Mutating a minibinder against a Burkholderiales DUF1566 protein

The target was a DUF1566 domain-containing protein from Burkholderiales.

Target sequence: MQQVQIPPLAEGEVYVCSVGDRRGELTHLILLPGDNERASQPDQQKWAEEIKGGDLPTLAEHALMREHCPEEFKDAVYWSKRNDGDGFAWSTDFGSGIQYCDDEDDNFRARRVRRFKG

Starting binder: LRFLAQLTPENMPSPEDAKKVLAFAELLGTRKGLTPEEATAIFEEASQDVGEPAVKLFQAVLDHAKDKIAQ

Co-folded model of the target and the binder:
Amino acid sequence: MQQVQIPPLAEGEVYVCSVGDRRGELTHLILLPGDNERASQPDQQKWAEEIKGGDLPTLAEHALMREHCPEEFKDAVYWSKRNDGDGFAWSTDFGSGIQYCDDEDDNFRARRVRRFKG
Amino acid sequence: LRFLAQLTPENMPSPEDAKKVLAFAELLGTRKGLTPEEATAIFEEASQDVGEPAVKLFQAVLDHAKDKIAQ
């Protein structure tokens, strides 16, 4: 039985899950503290990066967090990291699980994550 | 208004109903200056005679559009 080693977590961090790639390398997903007030996707990306290693979640990571730690999110729309560079970005409604492509200037909430390999 | 929804056999709309939902979402995404009342009126007309799975998708899309309008 192989054991996954969860790293020490700082205060307020939540371990979400570990995902293996096609080569068997694990990436650990950690939810960081804070649930930011509604703002544009670019502003939320900047906010997420204020913590060292901080980032917005991908759409896939939103789905994983909705599955594994739904209590950590409000019934609201949250910005993801995905910005298509054409004035649109992607969000997840945590109430329905539906993911939308919205004008990047629309104001939605955000939470941030960090990732590490091991 | 493009979107991704995860569907199961239990919540899958018919192909005909799915087309109606997609047309509704596109209409809401292209109309400028909609009020919440106008969006609701479009929803009520577009969602006639559809099954319950489609009604839920219509409602989710409407709620999302109204949230954006209120900003």
């Amino acid at each position: 039985m192989q054991q996954v080693q969860i790293p020490p977590l700082a205060e307020g961090e939540v371990y979400v899950c570990s995902v293996g790639d096609r080569r068997g390398e694990l990436t650990h997903l950690i939810l960081l503290p804070g649930d930011n007030e509604r703002a544009s996707q670019p502003d939320q990306q900047k906010w997420a990066e204020e913590i060292k290693g901080g980032d917005l979640p991908t759409l896939a990571e939103h789905a994983l967090m909705r599955e594994h730690c739904p209590e950590e999110f409000k019934d609201a729309v949250y910005w993801s990291k995905r910005n298509d560079g054409d004035g649109f970005a992607w969000s997840t409604d945590f109430g329905s699980g539906i993911q939308y492509c919205d004008d990047e200037d629309d104001n939605f909430r955000a939470r941030r994550v960090r990732r590490f390999k091991g | 208004l493009r979107f991704l929804a995860q569907l199961t056999p239990e919540n899958m709309p018919s192909p005909e109903d799915a087309k109606k939902v997609l047309a509704f979402a596109e209409l809401l995404g292209t109309r400028k200056g909609l009020t919440p009342e106008e969006a609701t009126a479009i929803f009520e007309e577009a969602s006639q005679d559809v099954g319950e799975p489609a009604v839920k998708l219509f409602q989710a899309v409407l709620d999302h559009a109204k949230d954006k309008i209120a900003q």

All structures and binding effects described here were predicted by computation, and none was measured.

The first variant, F3W+K68R, was predicted to disfavor binding strongly relative to its parent, the starting binder. In the parent, binder F3 lay against target I98 and Y100, while K68, on the binder's third helix, touched target F108 and formed salt bridges with D102 and D106. The variant could not be placed reliably on the target. Both mutations kept the character of the side chain but enlarged it, so poor fit was a possible cause, though neither could be singled out.

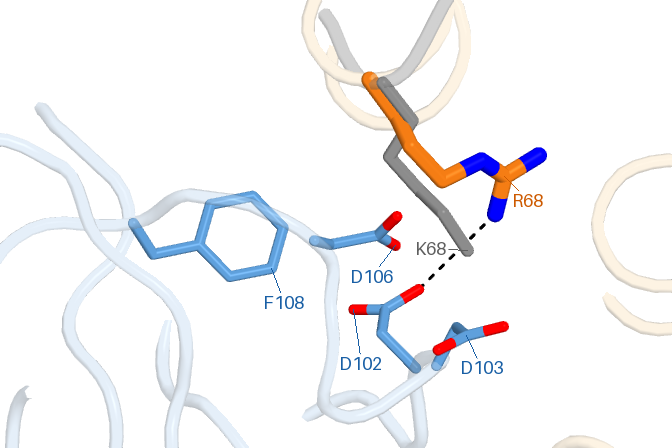
K68R near target D102, D103, D106 and F108, with the old side chain gray, the new one orange and target residues blue. Only one of the repeated predictions is pictured each time, with dashes for its possible hydrogen bonds; only those that persist from model to model count as bonds in the text.

With R2E+A5K, the binder was expected to bind much less strongly. Binder R2 had rested on target C101 and hydrogen bonded to it backbone to backbone, and A5, in the binder's strand, had grazed target I98. No dependable binding mode emerged. Reversing a charge near an aspartate-rich surface could have hurt, as could placing lysine beside a hydrophobic residue.

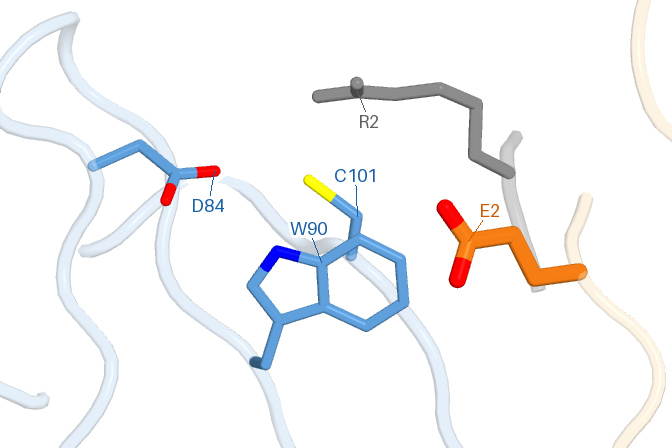
R2E laid onto the parent's pose, with target D84, W90 and C101.

Our model estimated that V61L left binding essentially unchanged. On the binder's third helix, leucine turned a glancing contact with target Y100 into fuller packing. That brought no evident benefit, and the parent was kept.

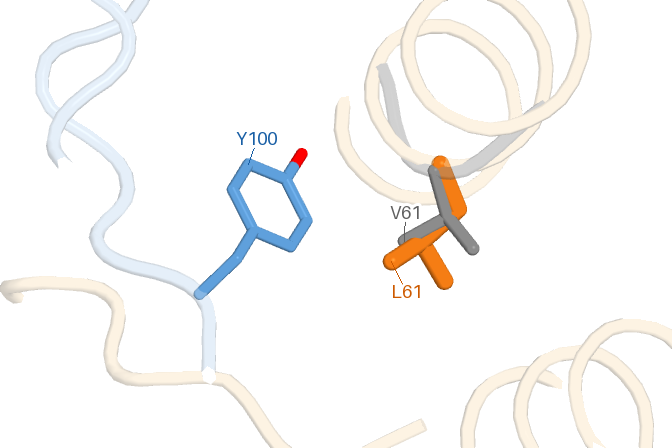
V61L beside target Y100.

Taken on its own, H64S appeared in the prediction to disfavor binding heavily. Binder H64 reached from the third helix into a cluster of target V77, Y100, D102 and F108, and hydrogen bonded to D102. With serine there was no convincing complex. Histidine offers a flat ring and polar nitrogens together, and serine was probably too small to fill the space or reach the aspartate.

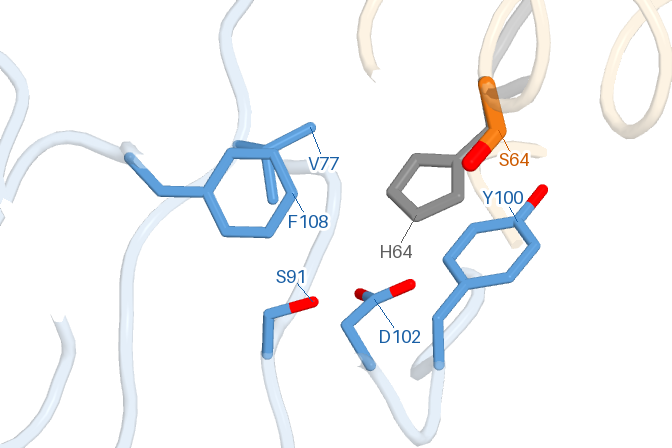
H64S laid onto the parent's pose, among target V77, S91, Y100, D102 and F108.

Edited by L4Q, the binder was predicted to bind about as strongly as before. This strand position kept its contact with target W90 and its backbone pairing with Q99, and glutamine added packing and a hydrogen bond to Q99. Those gains may only have offset the cost of taking a polar group out of water. The mutation was not carried forward.

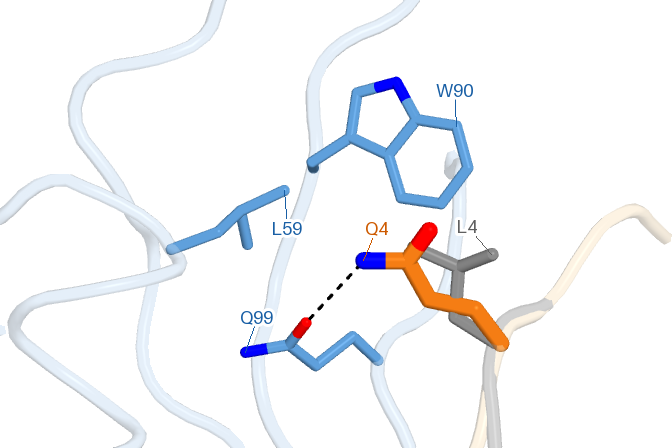
L4Q with target L59, W90 and Q99.

The model estimated that D67P greatly diminished binding. Binder D67 had formed a salt bridge with target R38, and the variant had no trustworthy placement. Proline removes the charge and also lacks the backbone NH that a helix uses, so it may have cost both the ion pair and the shape of the third helix's end.

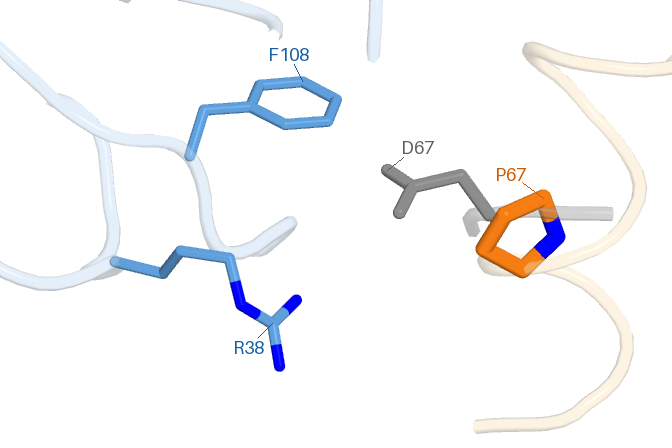
D67P near target R38 and F108.

By itself, R2Y was computed to disfavor binding severely. The complex became too uncertain to show what happened to the contact between binder position 2 and target C101. Tyrosine could in principle make the same backbone hydrogen bond, which suggested that arginine's charge or flexibility mattered in this loop.

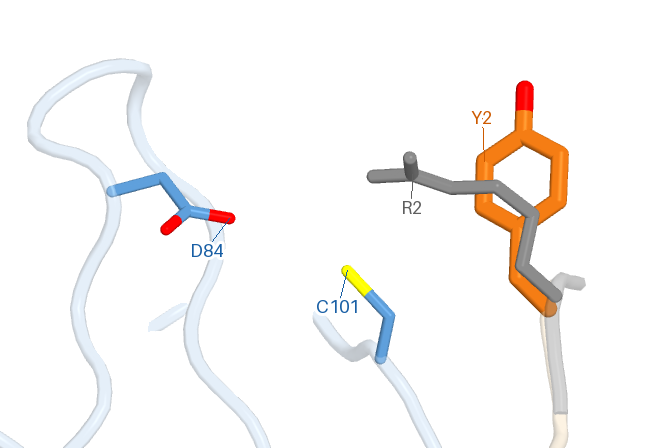
R2Y near target D84 and C101.

Carrying F3W+A5E, the binder was expected to bind far more weakly. Both positions had faced target I98, with binder F3 also against target Y100, and the variant found no well-defined pose. F3W had now appeared in two poor variants but never alone, and a glutamate beside the hydrophobic I98 was an equally plausible cause.

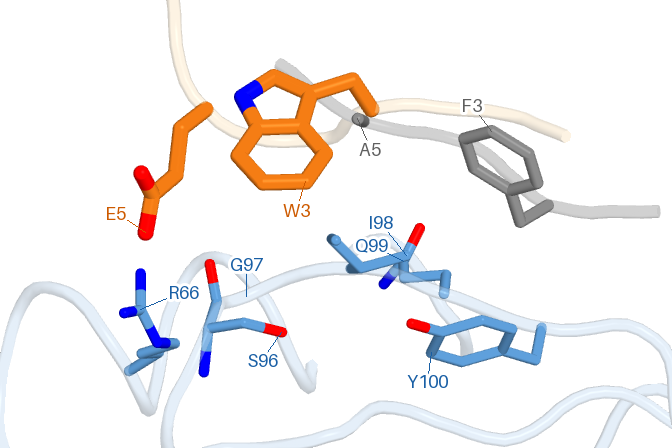
F3W+A5E laid onto the parent's pose, with target R66 and S96 through Y100.

Our model estimated that P53K boosted binding greatly, and this variant became the parent. Neither proline nor lysine at this position in the binder's third helix made a persistent target contact, yet the pose shifted. Binder R2 left target C101 for F88, and binder L4 took over the backbone pairing with C101. Binder L1 lost its contact with target Y100, while binder A5 gained one. It looked as though the strand had slid along the target by two residues. Removing proline may have relaxed the helix and allowed this, but no direct contact of K53 explained the gain.

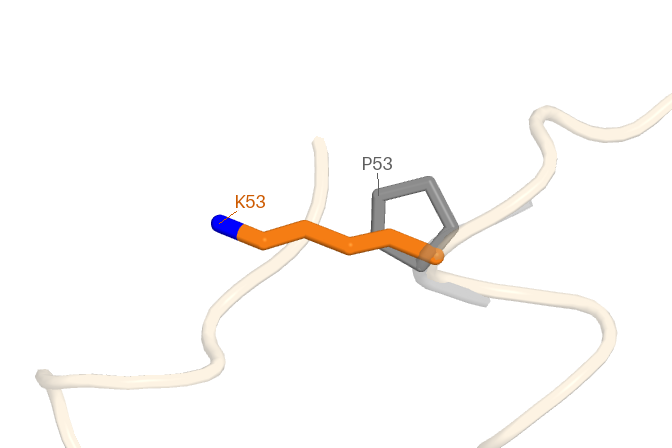
P53K with the old binder laid onto the new pose and no target residue near enough to draw.

Taken together, A5V+Q71L were predicted to disfavor binding strongly against this new parent. Valine in the binder's strand kept the contact with target Y100 and added I98. At the binder's C-terminus, Q71 had leaned on target N107 and hydrogen bonded to its backbone, whereas leucine only brushed D106. Binder L7 also lost target I98, and binder T8 lost its hydrogen bond to the target G97 backbone. Losing the terminal polar anchor was a reasonable explanation, although the mutations were not separated.

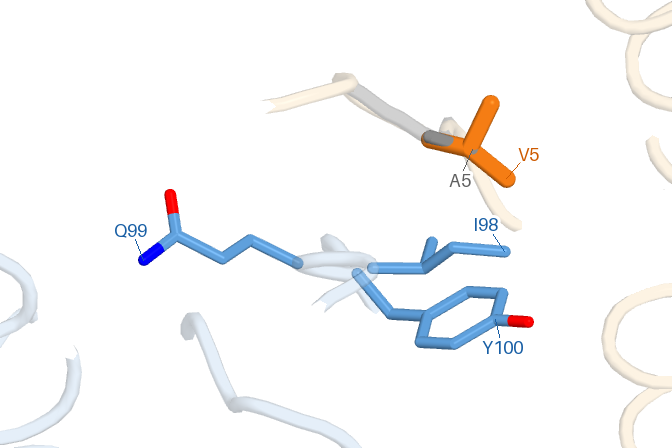
A5V with target I98, Q99 and Y100.

With A60L+D67T, the binder was modelled to bind much less strongly. On the third helix, binder A60 had sat just within reach of target D93, S96, I98 and Y100, and binder D67 had paired with target R38. The variant could not be positioned with any certainty. Leucine may have crowded a space suited to alanine, and threonine could not supply the charge for a salt bridge.

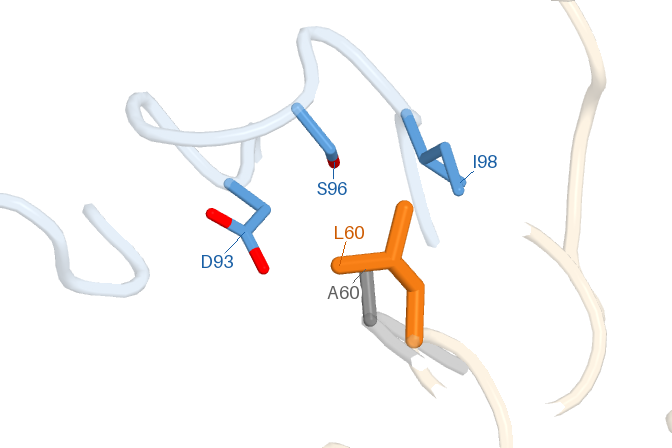
A60L near target D93, S96 and I98.

The calculation indicated that D67N sharply diminished binding. Asparagine still hydrogen bonded to target R38, but the salt bridge was gone, as was the bond from binder T8 to target G97. Because asparagine is nearly the same shape as aspartate, this pointed to the negative charge as the important feature.

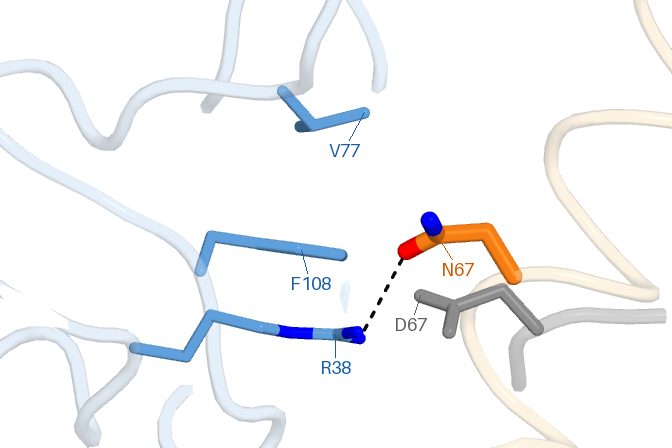
D67N with target R38, V77 and F108.

On its own, A5I appeared to favor binding in the model, and it was carried forward alongside P53K. Alanine had contacted target Y100, while isoleucine covered both I98 and Y100, side chains on the same face of a target strand. A larger hydrophobic group plausibly suited that patch. New hydrogen bonds linked binder N11 to the target G97 backbone and the binder A60 backbone to target Y100. In exchange, binder Q6 and L7 lost their packing against target Q99 and I98, respectively, and binder T8 lost its bond to G97. Since valine had made similar contacts, the result cast more suspicion on Q71L in the earlier pair.

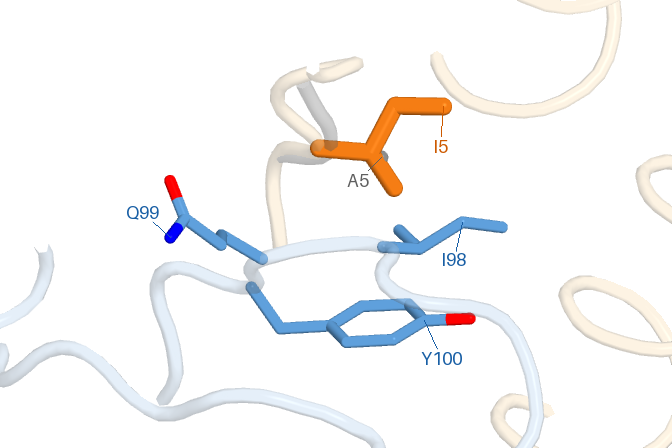
A5I with target I98, Q99 and Y100.

Once edited by Q6L, this parent was expected to bind far less strongly. Q6, in the binder's strand, had lain against target W90 and held Q99 through both backbone and side-chain hydrogen bonds. Leucine kept the backbone pairing and touched Q99, but lost the side-chain bond and the W90 contact. The bond from binder A60 to target Y100 also went, and a new salt bridge from binder R2 to target D103 did not compensate. The site seemed to need the glutamine amide.

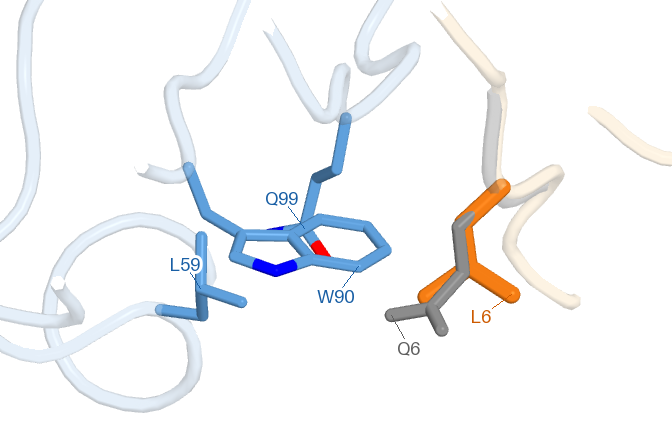
Q6L with target L59, W90 and Q99.

Our model estimated that L57V made little difference to binding, so the parent stayed. The shorter side chain on the binder's third helix largely withdrew from target I98. Binder A60 lost its bond to target Y100, while binder Q6 gained packing against target Q99. Either these changes balanced or the lost contacts contributed little.

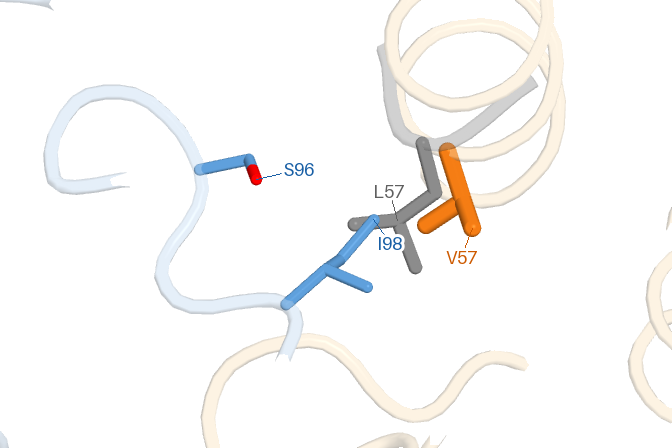
L57V near target S96 and I98.

Taken alone, T8Y was predicted to disfavor binding strongly. T8, in the loop after the binder's strand, had rested against target Q99, whereas tyrosine reached target A63 instead. The ring may have been too bulky to sit where threonine did, but this exchange of contacts did not readily explain so large a loss.

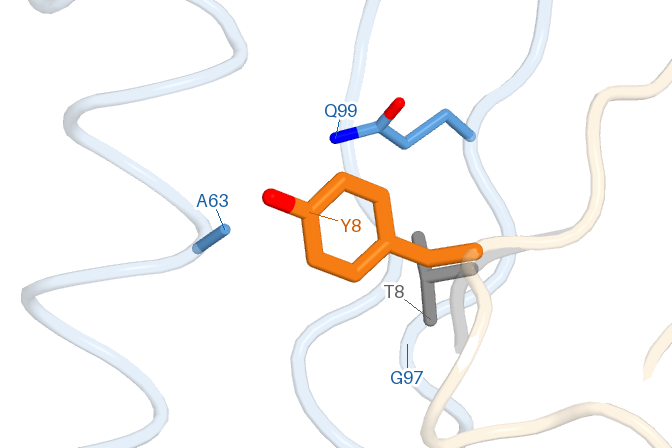
T8Y with target A63, G97 and Q99.

With D67E, the binder was computed to bind much more weakly. Glutamate kept the salt bridge to target R38, added a backbone hydrogen bond to it and touched F108, and binder Q71 gained contact with target D106. The losses lay across the interface: binder Q6 lost its side-chain bond to target Q99, binder T8 left Q99, and binder E10 lost a salt bridge with target R66. The extra methylene may have nudged the whole binder, suggesting that length mattered here as well as charge.

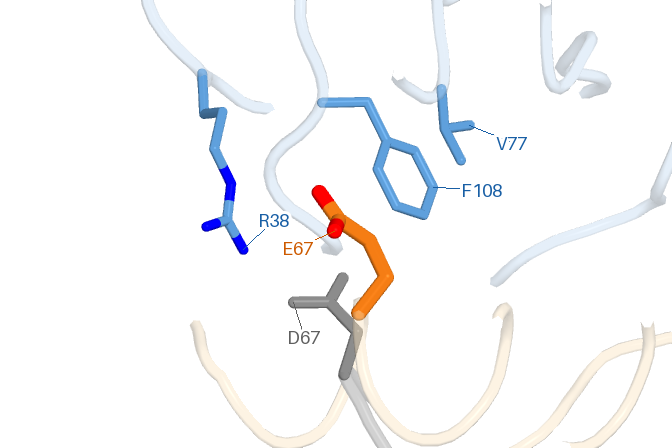
D67E with target R38, V77 and F108.

The model estimated that L4K+V61I boosted binding, and both mutations were kept. Lysine in the binder's strand preserved the backbone pairing with target C101. On the third helix, binder V61 had only skimmed target I98 and Y100, whereas isoleucine settled against I98. The bond from binder A60 to target Y100 was lost, and so seemed dispensable. Better hydrophobic packing could have helped, as could a positive charge near an acidic surface, though lysine showed no salt bridge. Neither mutation was tested alone.

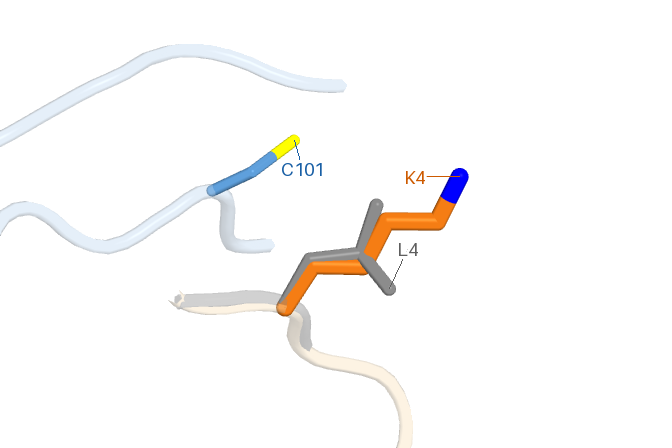
L4K beside target C101.

That variant, L4K+A5I+P53K+V61I relative to the start, was the best overall. It had a confidently modelled interface and was predicted to bind far better than the starting binder.

Final binder: LRFKIQLTPENMPSPEDAKKVLAFAELLGTRKGLTPEEATAIFEEASQDVGEKAVKLFQAILDHAKDKIAQ

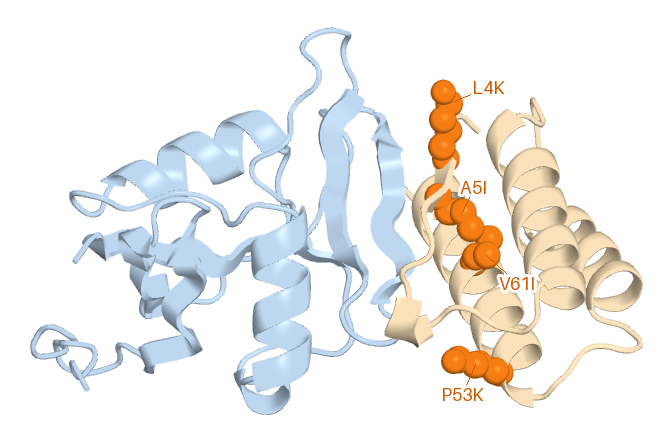
The whole final complex, with the target pale blue, the binder pale orange and the side chains changed from the start as orange spheres.

The predictions favored a binder that held this target with both a strand and a helix. In the strand, binder positions 4 and 6 paired through their backbones with target C101 and Q99. Position 4 accepted leucine or lysine in that pose, but position 6 preferred glutamine, which also bonded to Q99 through its side chain and touched W90. The hydrophobic patch at target I98 and Y100 was best served by isoleucine at binder position 5, supported by F3 and by aliphatic residues at 57 and 61. Away from the contacts, lysine in place of proline at binder position 53 gave the largest predicted gain and came with this pose.

Along the helix, the favored design had binder H64 nestled among target V77, Y100 and F108 and bonded to D102, and binder D67 paired with target R38, where neither a neutral nor a longer replacement served. It also retained binder K68 against target D102 and D106, and binder Q71 against N107, although those two were only mutated in pairs. The predictions argued against shrinking binder H64, altering D67, exchanging Q6 for leucine, or putting tyrosine at binder position 2 or 8. Less certainly, because each came with a second mutation, they also argued against a charge at binder position 5 and extra bulk at 3 or 60.